The target was an HU family DNA-binding protein from Pseudomonas.

Target sequence (residues cited without a prefix): MNKKELVSSVAKIANVEQKKARLVLDTLLECISTALVNGQKVTLVNFGTFESKQRAPRKGRNPRTGDIVHIPGVQGAKFTAGKGLKVTINS

Starting antibody Fv (chains H: and L:, each numbered sequentially): VH: QVQLVQSGAEVKKPGSSVKVSCKASGGTDSKYALSWVRQAPGQGLEWMGGIEPEYDFVNYAQKFQGRVTITADESTSTAYMELSSLRSEDTAVYYCARRKGRLLHYGFAVWGQGTTVTVSS VL: QSVLTQPPSVSEAPRQRVTISCSGSSSDFLNGAVNWYQQLPGKAPKLLIYYNKKRPSGVSDRFSGSKSGTSASLAISGLQSEDEADYYCAAFDYDLAEWVFGGGTQLTVL

All structures and binding effects here were computed, not measured.

The first trial paired H:R102S with L:Y51D, and predicted affinity fell far below that of the starting design. In CDR-H3, H:Arg102 had only grazed the target's Asp26 and Glu30, while L:Tyr51 in CDR-L2 had rested against Thr34 and Val37. The variant could not be placed reliably, and either mutation could have been responsible. The starting design remained the parent, meaning the best design so far.

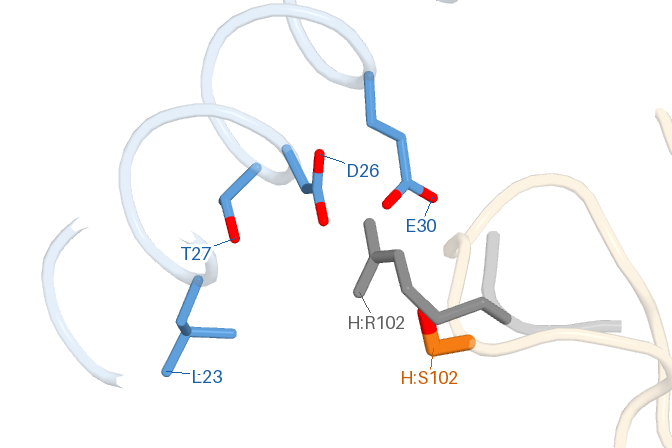
H:R102S overlaid on the parent's pose, with the old side chain gray, the new one orange, and target residues Leu23, Asp26, Thr27 and Glu30 blue. Here and below, any dashes link polar atoms that lie close in one sampled model; the text follows the consensus of the predictions, so the two can differ.

H:Y55K was predicted to make the antibody a far less potent binder than the parent. In CDR-H2, H:Tyr55 had packed against Arg22 and Leu23 and hydrogen-bonded to Asp26, while the lysine variant had no dependable pose. An aromatic ring with a polar tip probably suited this helical patch better than a flexible cation beside Arg22.

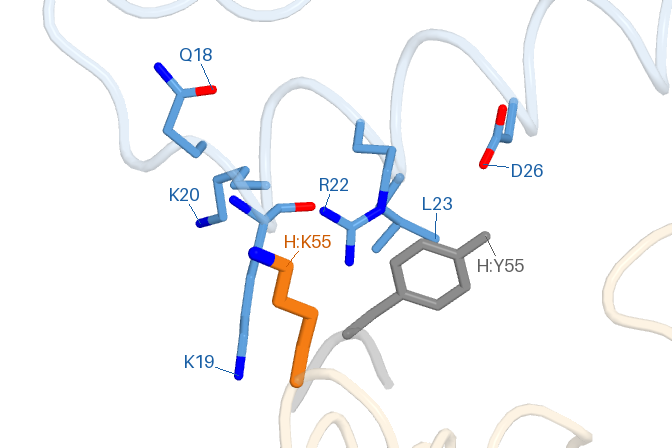
H:Y55K overlaid on the parent's pose, near target Lys19, Arg22, Leu23 and Asp26.

H:R99T, set against the parent, came out stronger in predicted binding. Neither residue at this CDR-H3 position held a steady target contact. Elsewhere, H:Arg102 gained a hydrogen bond to Thr27, while H:Leu103 lost its packing against Glu30 and L:Leu30 its backbone hydrogen bond to Gln40. The benefit was presumably indirect, perhaps through loop shape. This variant became the parent.

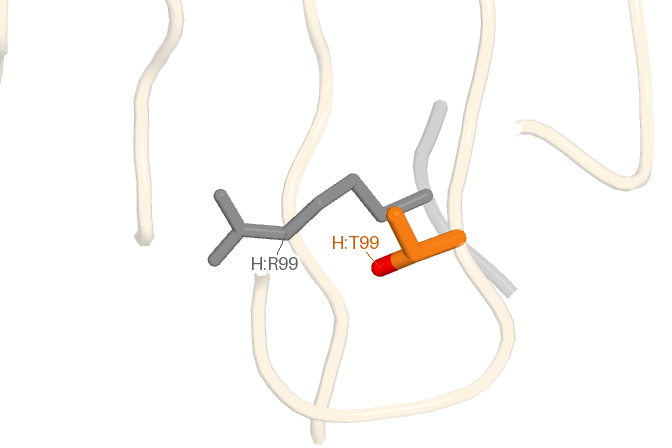
H:R99T, with no target residue close enough to be drawn.

For H:R102H, the computed result was much weaker binding. In the new parent, H:Arg102 had hydrogen-bonded to Thr27 and met Glu30 through both packing and a salt bridge. The histidine variant gave no trustworthy pose. Being shorter and mostly neutral, histidine may have lacked the necessary reach and charge.

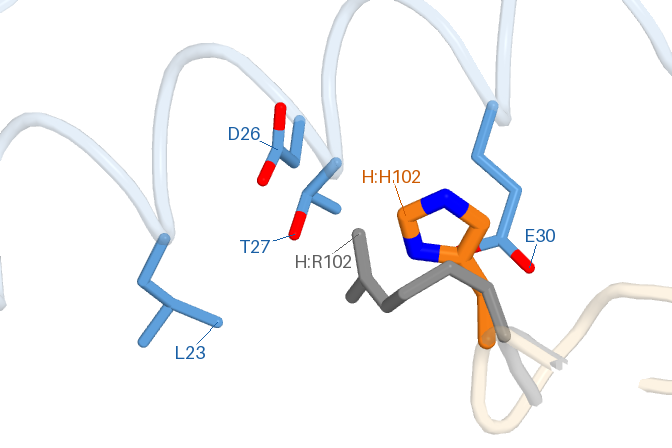
H:R102H superimposed on the parent's pose, near target Thr27 and Glu30.

The modelled interaction of the H:R102Y plus L:L30S variant lost a great deal of strength against the parent. Tyrosine could not reproduce the arginine's salt bridge to Glu30, whereas L:Leu30 in CDR-L1 had only brushed Asn38 and Gln40. No reliable pose emerged. The previous trial made the arginine's loss the likelier cause, though the two mutations were not separated.

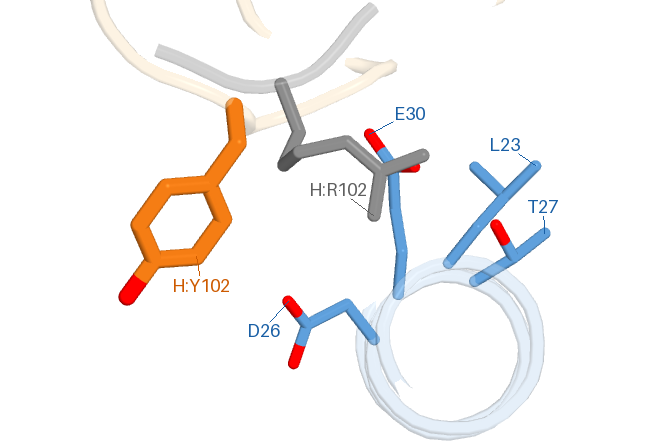
H:R102Y overlaid on the parent's pose, beside target Leu23, Asp26, Thr27 and Glu30.

With H:E54Q and H:Y55D applied, expected binding was sharply reduced. H:Glu54 had made a salt bridge and a backbone hydrogen bond with Arg22, and H:Tyr55 had covered Arg22, Leu23 and Asp26. Glutamine removed a complementary charge, while aspartate replaced the ring with an acid near Asp26. Both plausibly hurt, but there was no convincing pose to inspect.

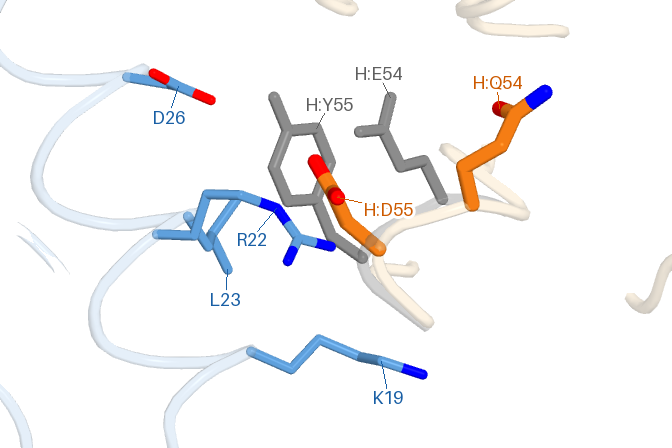
H:E54Q and H:Y55D on the parent's pose, with target Lys19, Arg22, Leu23 and Asp26.

The next trial combined H:D56I and H:F57K, and predicted affinity diminished versus the parent. In CDR-H2, H:Ile56 packed against Lys19 where aspartate had formed a salt bridge, and H:Lys57 took over phenylalanine's contact with Leu23. H:Arg102 also lost its polar bonds to Thr27 and Glu30. New contacts from H:Leu103, H:Tyr106 and L:Leu30 apparently did not compensate. Losing an ion pair and setting a charge against leucine were both plausible costs.

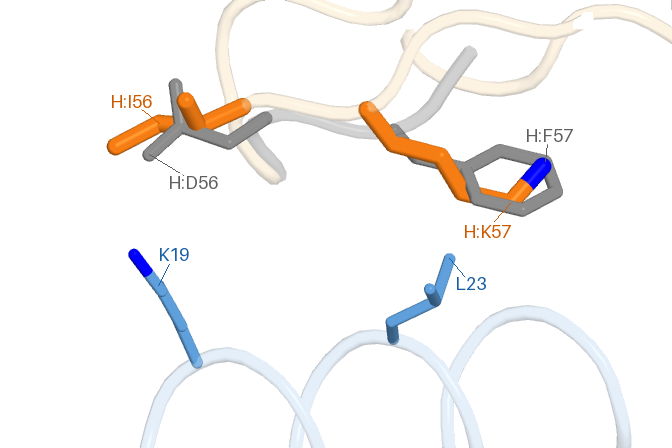
H:D56I and H:F57K with target Lys19 and Leu23.

H:R102P rendered the antibody far less potent at binding in the prediction, and no credible pose was found. Proline could offer neither the hydrogen bond to Thr27 nor the salt bridge to Glu30, and its constrained backbone may also have distorted CDR-H3.

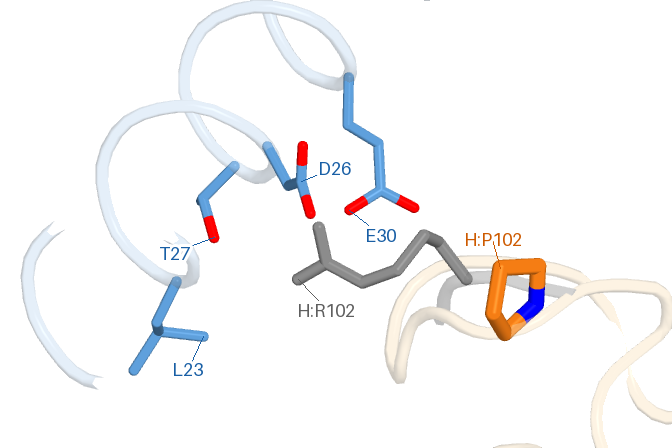
H:R102P overlaid on the parent's pose, near target Thr27 and Glu30.

L:N31T was predicted to bind more weakly than the parent. In CDR-L1, L:Asn31 had made only glancing contact with Thr34, Ala35, Asn38 and Gln40, and the variant's placement was uncertain. Those contacts did not explain the loss, although a β-branched residue might have altered the loop.

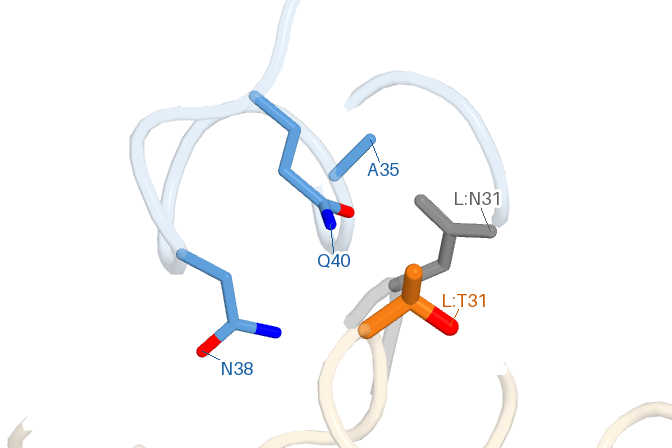
L:N31T near target Ala35, Asn38 and Gln40.

Computed binding for L:L30V with L:Y51T was essentially unaltered. L:Val30 packed against Gln40, which leucine had only skimmed, and L:Thr51 kept the tyrosine's contact with Val37. Smaller side chains thus seemed tolerable at both positions, at least together, but the parent was kept.

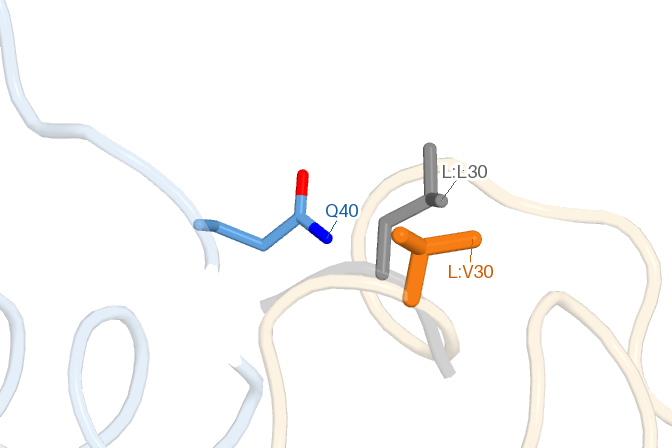
L:L30V beside target Gln40.

The predicted interaction of the L:N31S plus L:G32R variant lost much of the parent's strength. L:Gly32 had formed a backbone hydrogen bond with Asn38, while L:Asn31 lay at the fringe of the interface. The variant had no reliable pose. Arginine may have been too bulky where the backbone approached the target, but replacing L:Asn31 had already proved costly once.

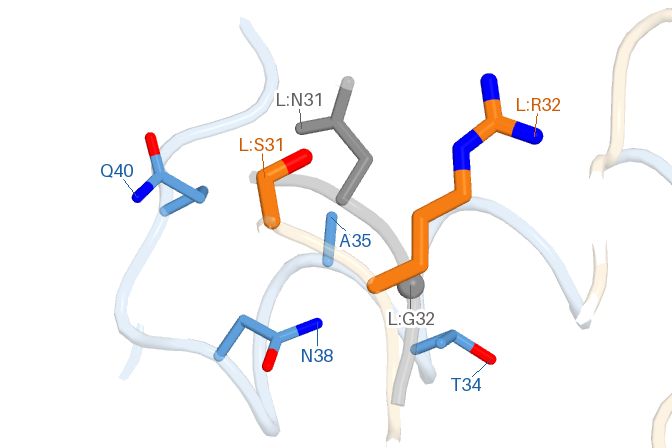
L:N31S and L:G32R on the parent's pose, near target Thr34, Ala35, Asn38 and Gln40.

With H:R102D and L:G32S applied, modelled binding was greatly reduced. Aspartate put a negative charge where arginine had paired with Glu30, so repulsion was a reasonable suspect. Without a dependable pose, it was unclear whether L:Ser32 kept glycine's backbone bond to Asn38, and this trial could not apportion the loss.

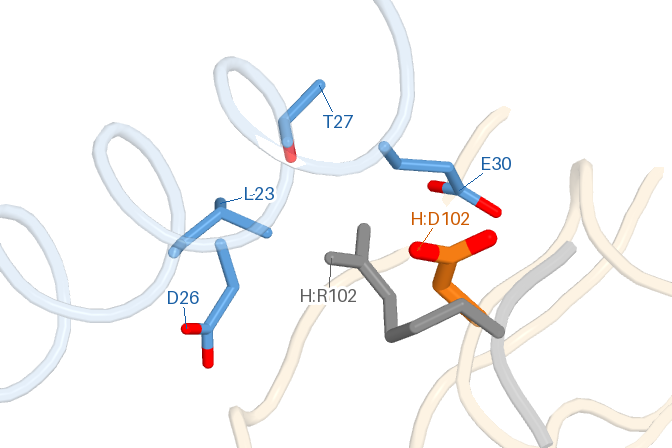
H:R102D superimposed on the parent's pose, near target Asp26, Thr27 and Glu30.

H:H105M together with L:L30R improved predicted affinity over the parent. H:Met105 kept histidine's packing against Glu30 but not its backbone hydrogen bond, and L:Arg30 made a backbone hydrogen bond to Asn38, which leucine had hardly reached. H:Leu103 gained packing against Asp26 and Glu30, and H:Tyr106 against Glu30. Broader CDR-H3 packing may have helped, though neither mutation was tested alone. H:Arg102 lost its hydrogen bond and salt bridge, so those bonds could not fully explain that position's sensitivity. Both mutations were carried forward.

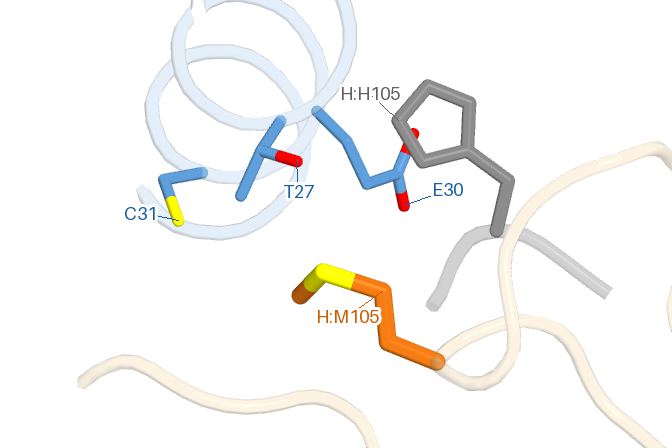
H:H105M, with the old binder laid onto the new pose, near target Thr27, Glu30 and Cys31.

H:Y106Q plus L:N52G was predicted to leave the binder about as potent as the parent. H:Gln106 retained packing against Glu30 and added a hydrogen bond to it, while L:Gly52 gave up asparagine's hydrogen bond to Asn38. Framework residue L:Lys67 also lost its bond to Asn38, and L:Tyr51 its packing against Glu30. Gains and losses may have cancelled, and the parent stayed.

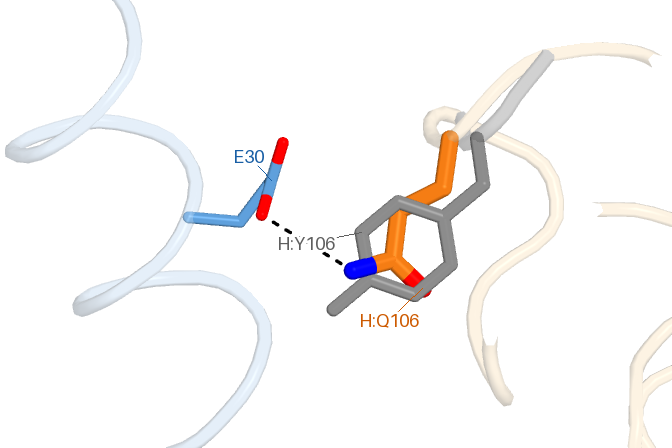
H:Y106Q beside target Glu30.

L:F29M with L:G32S came out stronger than the parent in computed binding. Neither L:Phe29 nor L:Met29 touched the target steadily, and L:Ser32 preserved the backbone hydrogen bond to Asn38. Between them, L:Arg30 gained a backbone hydrogen bond to Gln40, suggesting an adjustment of CDR-L1 that could not be assigned to either mutation. Both were kept.

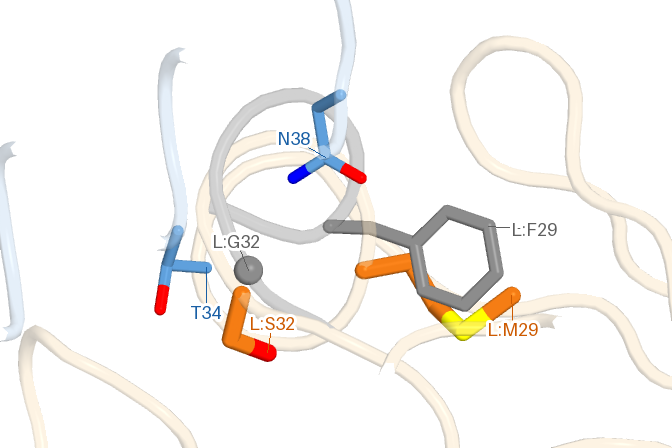
L:G32S and L:F29M near target Thr34 and Asn38.

That variant was the best overall, carrying H:R99T, H:H105M, L:F29M, L:L30R and L:G32S. Its predicted binding was far better than the starting design's, with moderate confidence in the modelled interface.

Final sequence: VH: QVQLVQSGAEVKKPGSSVKVSCKASGGTDSKYALSWVRQAPGQGLEWMGGIEPEYDFVNYAQKFQGRVTITADESTSTAYMELSSLRSEDTAVYYCARTKGRLLMYGFAVWGQGTTVTVSS VL: QSVLTQPPSVSEAPRQRVTISCSGSSSDMRNSAVNWYQQLPGKAPKLLIYYNKKRPSGVSDRFSGSKSGTSASLAISGLQSEDEADYYCAAFDYDLAEWVFGGGTQLTVL

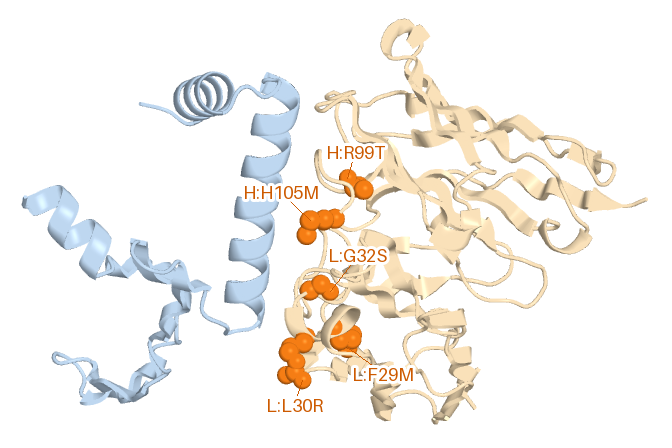
The final complex, with the target pale blue, the binder pale orange and side chains that differ from the start as orange spheres.

Overall, the predictions favored a CDR-H2 that matched the target's helical surface: acids at H:54 and H:56 for Arg22 and Lys19, tyrosine at H:55 across Arg22, Leu23 and Asp26, and a hydrophobic ring at H:57 against Leu23. Of these, only H:55 was tested alone. In CDR-H3, they favored threonine over arginine at H:99 and packing around Glu30 from H:Leu103, H:Met105 and H:Tyr106. They also favored keeping H:Arg102, although it was not among the final design's steady contacts.

On the light chain, the favored arrangement combined hydrogen bonds to Asn38 from L:Ser32, L:Asn52 and L:Lys67 with a backbone bond from L:Arg30 to Gln40. L:Tyr51 lay against Glu30 and Val37, and L:Tyr94 against Cys31. Positions L:30 and L:51 allowed some variety. The changes to avoid, by these predictions, were replacing H:Arg102 or L:Asn31 and putting a charge at H:55. An acid at L:51 and a bulky residue at L:32 also looked unfavorable, though only in paired mutations.